Design review of a nanobody against YggL

The starting design was a nanobody modelled against a helix and a neighbouring strand of the 50S ribosome-binding protein YggL from Alistipes. All structures and binding effects described here were computed, not measured.

Target sequence: MKKRLRKKLHKGEFKELGFNLEFYYTGDYKANEEFFFQFFDRYDKFLSNLNIECIGGIGDYFSGFVTYIGRGTVTPEQRQNVIDWLEKQPEVTNITAGPLRDVWYDWD

Starting nanobody: QLQLVESGGGLVQAGGSLRLSCTASGSTAIMGWFRQGPGKEREFVAVIYLSSGSKYYVDSVKGRFTISRDNAKNTLYLQMNSLKSEDTAVYYCAASKVTGRGFDYWGKGTRVTVSS

This is the structural model for those sequences.
């Protein structure tokens, strides 16, 4: 397969990987929205510095998916950096990070 | 200074869809949607961080609602699918020019009524 086609189809060296992420936020977001958004503002700043983004749901726990911004991939080092950063946050417990998976072709 | 104008609310049957819009008069770092149902406190619905594109939803709407932004039009959207009666509320657009301060700017709201 030629390089141009691999790039168009997100294959080979152009594979794009991401991972599932879950954790408990120990605060009550309904009782203190300002404190809650201060945490997610720090989280977003951290993710932006790695050029990665997250899409997630918030309820009894956080459940989301982490991907690279634009063309590119999440690396094992970036996945570990996210885990390590979350482990340092007093508001966060019970972190579960899934394996890196292909965002285009790893469908179940 | 920053003005937010919502539109797109209305009456819809359960299971239906609506798309809310919010046009901002200037640049923003964070935009989001909140709602206030009858006799309830205002609650978070969804937020988008404009630098990263990160999006977060309250669990009760995850998979049904989609937040998005058209940067060229300075317009925030909320696509609401599979609407339920508990989604009945006044929906408010909110924004901040900088992270770390919460939401400083609020629209007037647009009413969504979901009938069964």
């Amino acid at each position: 397969m030629k390089k141009r086609l691999r790039k168009k189809l997100h294959k080979g060296e152009f594979k794009e990987l991401g991972f599932n992420l879950e954790f408990y936020y120990t605060g009550d977001y309904k009782a203190n929205e300002e404190f809650f958004f201060q945490f997610f503002d720090r989280y977003d700043k951290f993710l932006s510095n790695l050029n990665i983004e997250c899409i997630g749901g918030i309820g009894d726990y956080f459940s989301g998916f982490v991907t690279y911004i634009g063309r590119g991939t999440v690396t094992p080092e970036q996945r570990q950096n996210v885990i390590d950063w979350l482990e340092k946050q007093p508001e966060v417990t019970n972190i579960t990070a899934g394996p890196l998976r292909d965002v285009w072709y790893d469908w179940d | 200074q920053l003005q937010l104008v919502e539109s797109g609310g209305g009456l819809v049957q359960a299971g239906g869809s609506l798309r809310l819009s919010c046009t901002a008069s200037g640049s923003t770092a964070i935009m989001g949607w909140f709602r206030q149902g009858p006799g309830k406190e205002r609650e978070f619905v969804a937020v988008i961080y404009l630098s990263s594109g990160s999006k977060y939803y309250v669990d009760s709407v995850k998979g049904r609602f989609t937040i998005s932004r058209d940067n060229a039009k300075n317009t925030l959207y909320l696509q609401m699918n599979s609407l339920k009666s508990e989604d009945t509320a006044v929906y408010y657009c909110a924004a901040s020019k900088v992270t770390g301060r919460g939401f400083d700017y609020w629209g007037k709201g647009t009413r969504v009524t979901v009938s069964s």

Numbering runs sequentially along each chain, without an antibody scheme. The backbone of binder Lys55, Tyr57 and Asp59 paired with the target strand at Cys54, Gly56 and Ile58, while binder Tyr56 lay among target residues including Phe40, Tyr43 and Phe62. On the helix, binder Tyr49 and Gly100 hydrogen-bonded to target Asp41, and binder Ser52 and Ser54 to target Asp44. Several hydrophobic binder side chains surrounded target Phe37. Each mutant carried binder substitutions made on the template, meaning the best design up to that point.

1. With Thr99→Pro applied, predicted binding was greatly enhanced, and this mutant became the template. Proline rested against target Asp41 as threonine had, while binder Phe44 and Val47 moved their packing from target Phe37 to Phe36. The contacts did not clearly explain the gain, though proline may have stiffened the loop that presents binder Gly100.

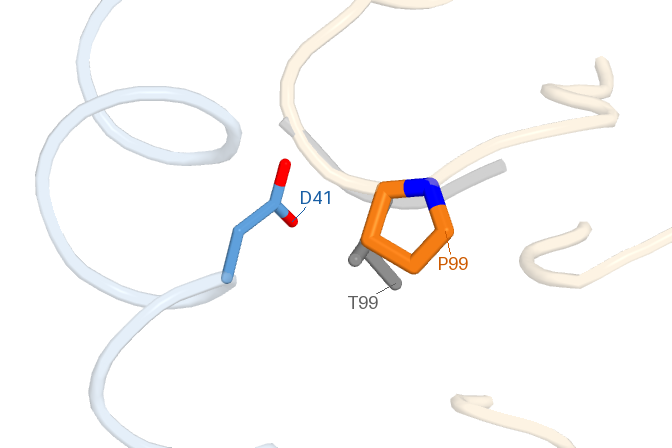
Thr99→Pro beside target Asp41, with the old side chain gray, the new one orange and the target residue blue. These views use one predicted model apiece and draw its polar contacts as dashes; the text goes by what most predictions agree on, which may be fewer bonds.

2. The Tyr49→Asp, Lys55→Glu mutant looked like a long step backward in predicted binding. Binder Tyr49 had touched target Phe40, Asp41 and Asp44, and binder Lys55 had paired with the strand, but the mutant could not be placed reliably. Added negative charge near the target's aspartates was a plausible cause.

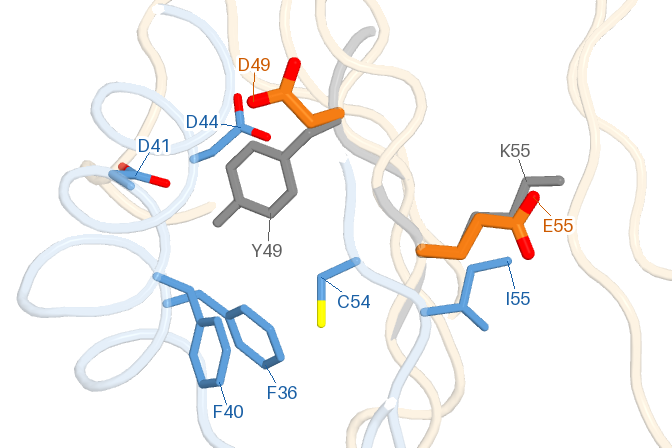
Tyr49→Asp and Lys55→Glu laid onto the template's pose, near target Phe40, Asp41, Asp44 and Ile55.

3. My read on Ser52→Arg was a large loss in predicted affinity. Serine had hydrogen-bonded to target Asp44; arginine reached instead to target Ser48 and Ile69. Binder Ser51 also lost its bond to that aspartate, suggesting that the long side chain disturbed a close polar fit despite its complementary charge.

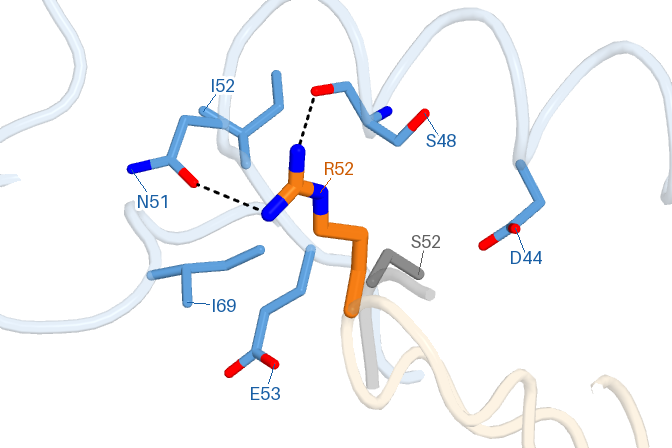
Ser52→Arg with target Asp44, Ser48 and Ile69.

4. Computed binding strength for the Ser52→Thr, Lys55→Arg mutant was higher than for the template, and both substitutions were carried forward. Threonine kept the hydrogen bond to target Asp44 and, with its extra methyl group, packed against target Asp44, Leu47, Ser48, Glu53 and Ile69. Arginine preserved the strand pairing and leaned on target Ile55. Either substitution, or both, could have supplied the gain.

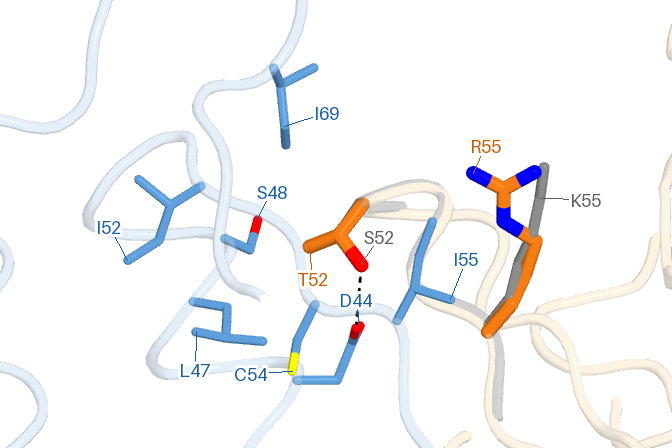
Ser52→Thr and Lys55→Arg with target Asp44, Leu47, Ile55 and Ile69.

5. With Arg55→Met and Arg101→Ser applied, binding was predicted to be roughly maintained, and the template stayed unchanged. Methionine reproduced arginine's backbone bonds and its contact with target Ile55. Binder Arg101 had only grazed target Asp41, and serine made no lasting contact. Neither positive charge appeared essential.

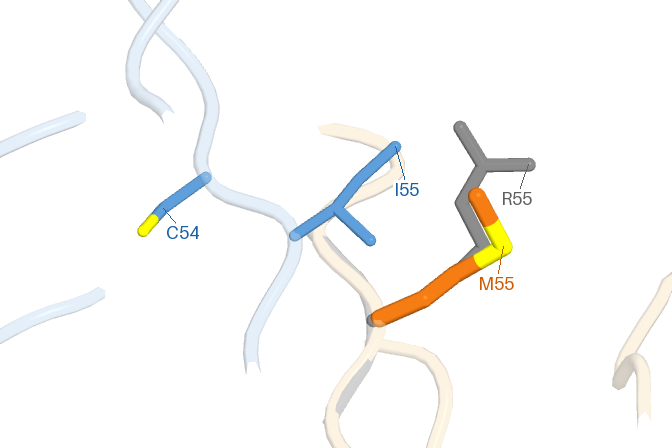
Arg55→Met with target Cys54 and Ile55.

6. Honestly, the Thr52→Ser, Ser54→Thr mutant looked like a major setback in the predictions. Binder Ser52 held target Asp44 but gave up threonine's packing, while binder Thr54 kept the bond to the target Cys54 backbone. Binder Ser51 let go of target Asp44, and binder Tyr49 of target Phe40. Lost packing and crowding at position 54 may both have contributed.

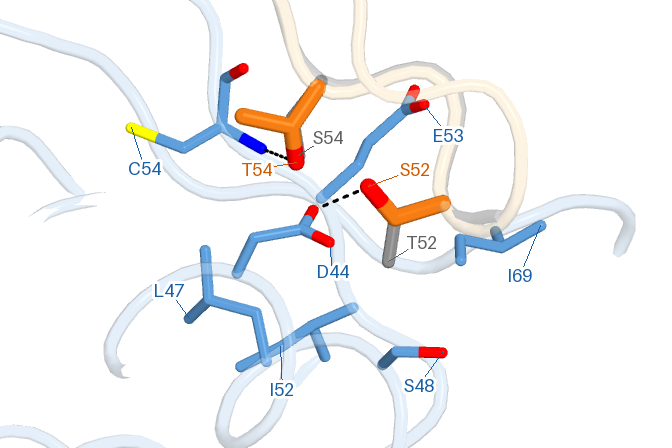
Thr52→Ser and Ser54→Thr with target Asp44, Leu47 and Cys54.

7. I read Gly100→Arg as a steep drop in expected affinity. Glycine's backbone had hydrogen-bonded to target Asp41, and the mutant had no dependable binding arrangement. Such a close approach may have required glycine's small size or its unusual backbone freedom.

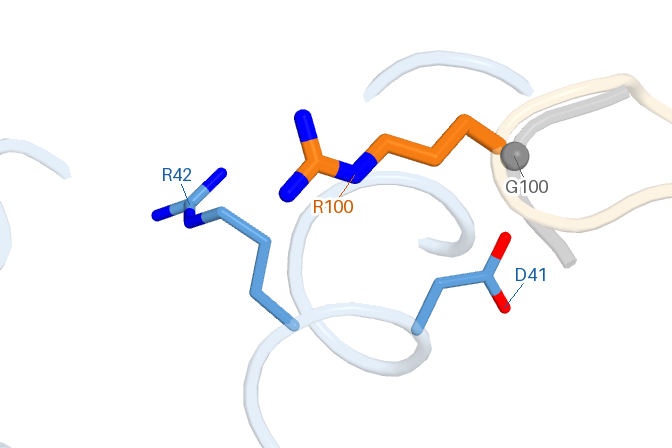
Gly100→Arg laid onto the template's pose, near target Asp41 and Arg42.

8. Modelled binding for the Tyr49→Thr, Ser54→Arg mutant was far weaker than for the template. The pair removed a ring from the target helix and a hydroxyl bonded to the target Cys54 backbone. The nanobody's position became uncertain, and this mutant alone could not separate the two effects.

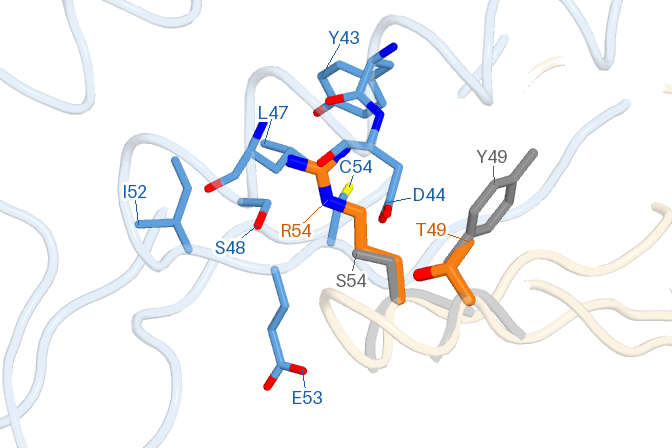
Tyr49→Thr and Ser54→Arg laid onto the template's pose, near target Asp44, Leu47 and Cys54.

9. With only Tyr49→Thr applied, predicted binding was sharply reduced. Threonine hydrogen-bonded to target Asp44 but lost tyrosine's packing on target Phe40 and its bond to Asp41. Binder Ser51 lost its own bond to target Asp44. A short hydroxyl side chain apparently could not replace the ring's reach and surface.

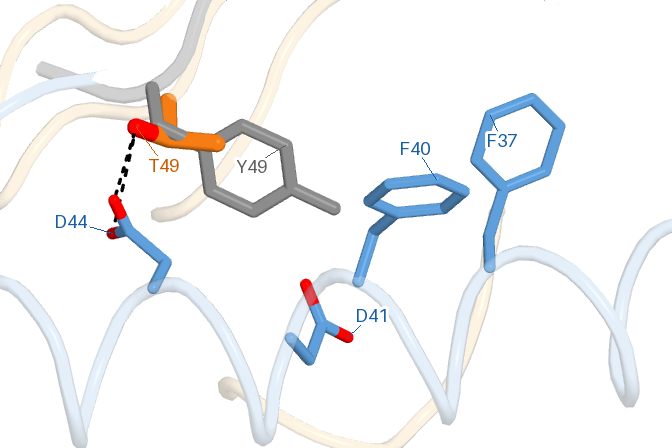
Tyr49→Thr with target Phe40, Asp41 and Asp44.

10. The Thr52→Met mutant looked like a step backward in computed binding. Methionine touched target Ser48, Asn51 and Ile69, but lacked threonine's hydrogen bond to target Asp44 and its contacts with Leu47 and Glu53. Nonpolar packing seemingly did not make up for the missing hydroxyl.

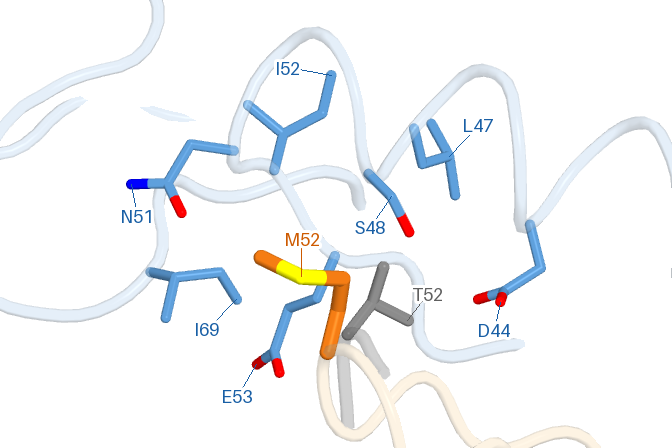
Thr52→Met with target Asp44, Ser48, Asn51 and Ile69.

11. My read on Ser54→Leu with Gly100→Tyr was a heavy loss in predicted affinity. Both original residues were small and hydrogen-bonded to the target, at Cys54 and Asp41 respectively. No trustworthy complex emerged, so crowding at either site remained an inference.

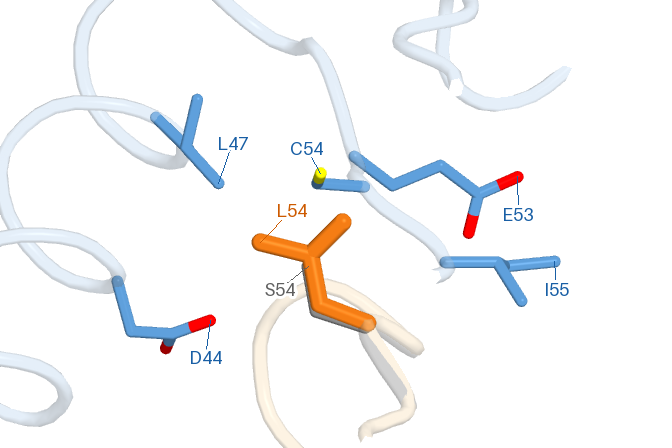
Ser54→Leu laid onto the template's pose, near target Asp44, Glu53 and Cys54.

12. Predicted binding strength for Tyr49→Asn fell far below the template's. Like threonine, asparagine bonded to target Asp44 and left Phe40 and Asp41 untouched. Binder Ser54 and Tyr56 gained bonds to target Asp44 as binder Ser51 and Thr52 lost theirs. This reshuffling evidently did not compensate for losing tyrosine.

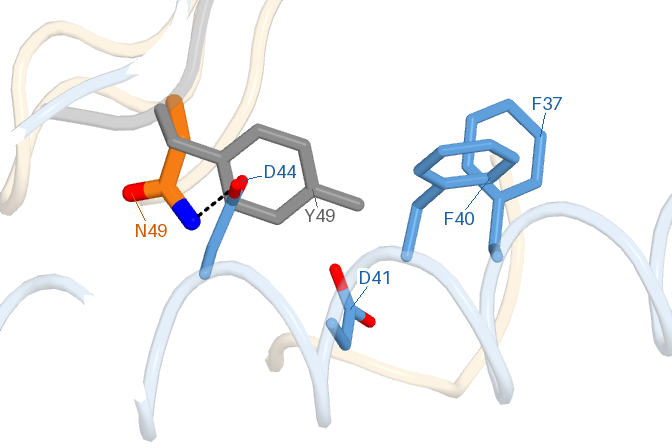
Tyr49→Asn with target Phe40, Asp41 and Asp44.

13. With Thr52→Leu and Ser54→Lys applied, expected binding was much reduced. The hydroxyls that had bonded to target Asp44 and Cys54 both gave way to larger groups. Either change could have spoiled the fit, but the modelled complex was too uncertain to show how.

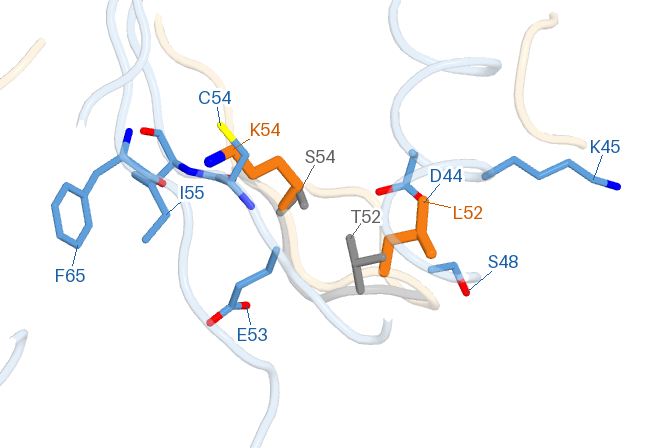
Thr52→Leu and Ser54→Lys laid onto the template's pose, near target Asp44, Ser48 and Cys54.

14. Frankly, the Thr52→Arg, Arg55→Met mutant looked far worse in the predictions. No reliable placement was found. Methionine at binder position 55 had been tolerated in mutant 5, whereas arginine at 52 had hurt in mutant 3, so losing threonine's fit against target Asp44 was the likelier cause.

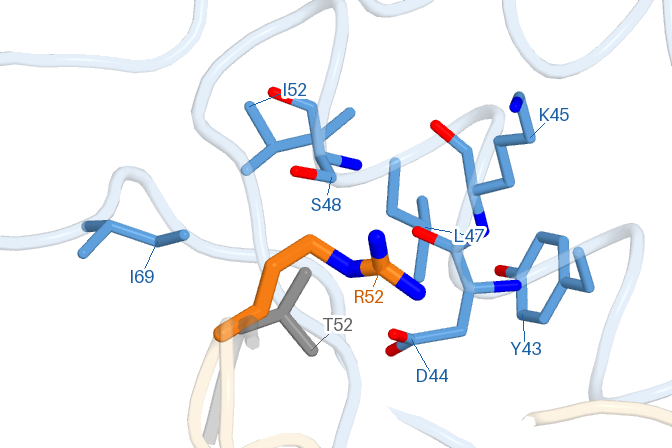
Thr52→Arg laid onto the template's pose, near target Asp44, Ser48 and Ile69.

15. I read Ser54→Val with Phe103→Ser as a large loss in modelled affinity. Valine had no hydroxyl to offer the target Cys54 backbone, and serine lacked the ring that had met target Phe37. Either loss could have mattered, and the new contacts could not be established.

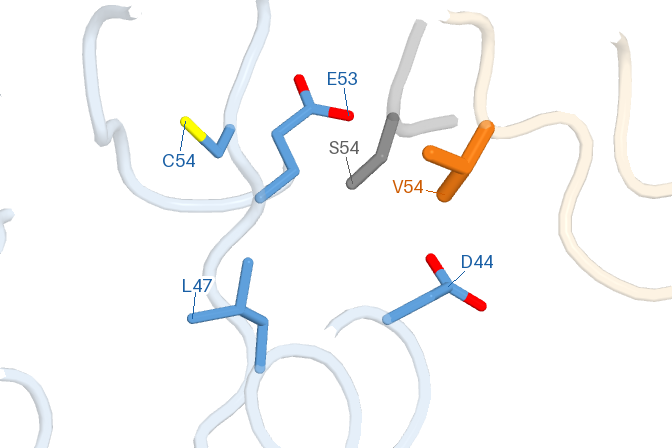
Ser54→Val with target Asp44, Leu47, Glu53 and Cys54.

16. Computed binding for the Ser54→Thr, Arg55→Asn mutant was much weaker than for the template. Both positions had bonded to the target strand, and the mutant found no convincing seat. Threonine's branch may have crowded the site, or asparagine, which favors strands less, may have loosened the pairing.

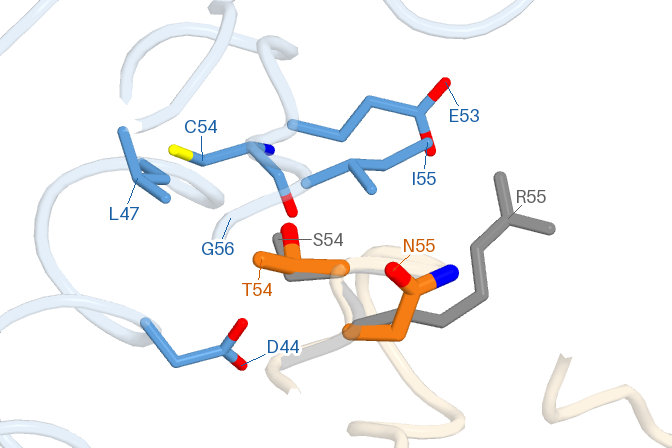
Ser54→Thr and Arg55→Asn laid onto the template's pose, near target Cys54, Ile55 and Gly56.

17. With Thr52→Phe and Ser54→Asn applied, predicted binding dropped severely. Phenylalanine could not supply threonine's hydrogen bond to target Asp44, and asparagine lengthened the side chain facing target Cys54. The binding geometry was unresolved, but the result again suggested a preference for small hydroxyl residues here.

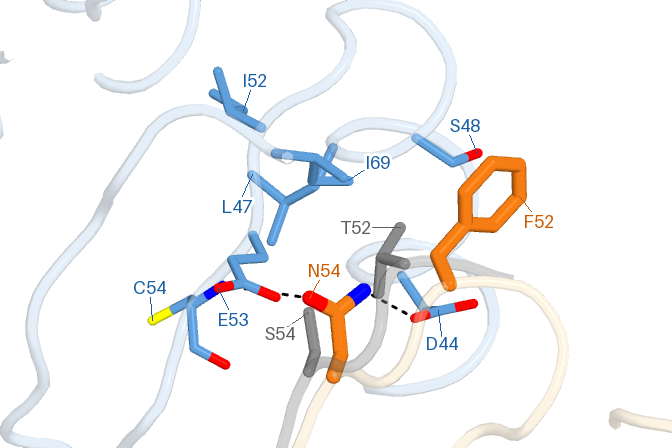
Thr52→Phe and Ser54→Asn with target Asp44, Leu47 and Cys54.

18. The Pro99→Tyr mutant looked like a big step backward in computed binding. Tyrosine touched target Asp44 where proline had touched Asp41, and the nanobody shifted. Binder Phe44, Ser51 and Arg55 lost contacts with target Phe37, Asp44 and Ile55 respectively. The larger ring probably did not fit the original arrangement.

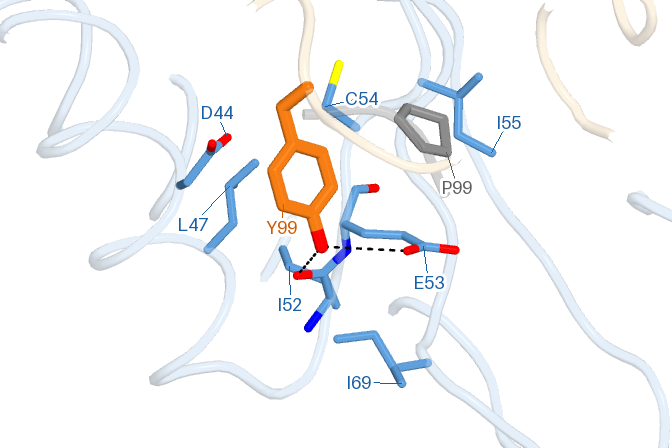
Pro99→Tyr with the template laid onto the mutant's pose, near target Asp44, Leu47 and Ile55.

19. My read on Tyr49→Asn with Tyr56→Leu was a severe loss in predicted affinity. The pair removed the ring beside target Asp41 and the ring among target Phe40, Tyr43 and Phe62, leaving no credible pose. Tyr49→Asn had been very damaging alone, so leucine's own cost remained unknown.

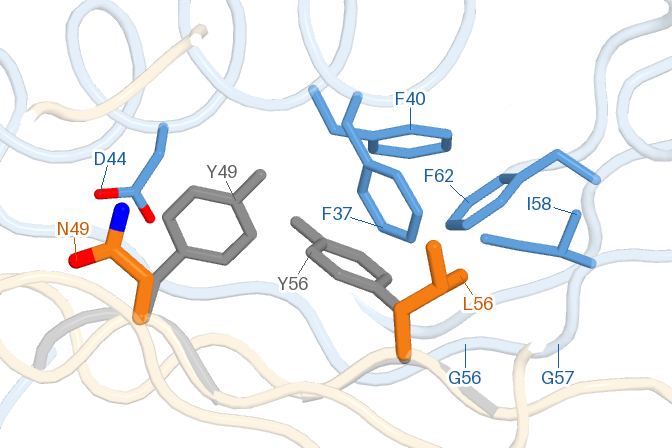
Tyr49→Asn and Tyr56→Leu laid onto the template's pose, near target Phe40, Asp44, Ile58 and Phe62.

The best design was mutant 4, which carried Thr99→Pro, Ser52→Thr and Lys55→Arg. It was predicted to bind far better than the starting nanobody, with a confidently modelled interface.

Final nanobody: QLQLVESGGGLVQAGGSLRLSCTASGSTAIMGWFRQGPGKEREFVAVIYLSTGSRYYVDSVKGRFTISRDNAKNTLYLQMNSLKSEDTAVYYCAASKVPGRGFDYWGKGTRVTVSS

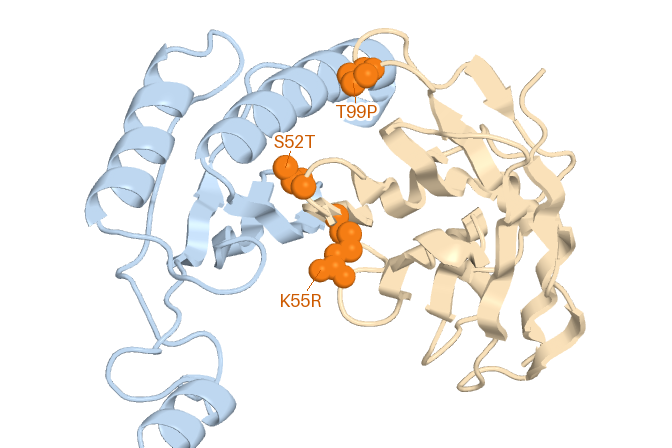
The final complex, with the target pale blue, the binder pale orange and side chains that differ from the start as orange spheres.

On the target helix, the predictions favored tyrosine at binder position 49, spanning target Phe40, Asp41 and Asp44, and a small hydroxyl residue at binder 52, with threonine packing more fully than serine. Beside target Asp41 they favored binder Pro99, the one gain traced to a single substitution, followed by Gly100. Serine looked safest at binder 54, although it was never replaced alone.

Along the target strand, the favored designs kept backbone pairing through binder positions 55, 57 and 59, with arginine or methionine at 55 lying against target Ile55. They also kept binder Tyr56 among the target's aromatics and binder Phe103 against target Phe37, though neither was tested separately. The predictions argued against shortening binder Tyr49, putting bulky residues at binder 52, 99, 100 and probably 54, or adding arginine merely because a target aspartate lay nearby.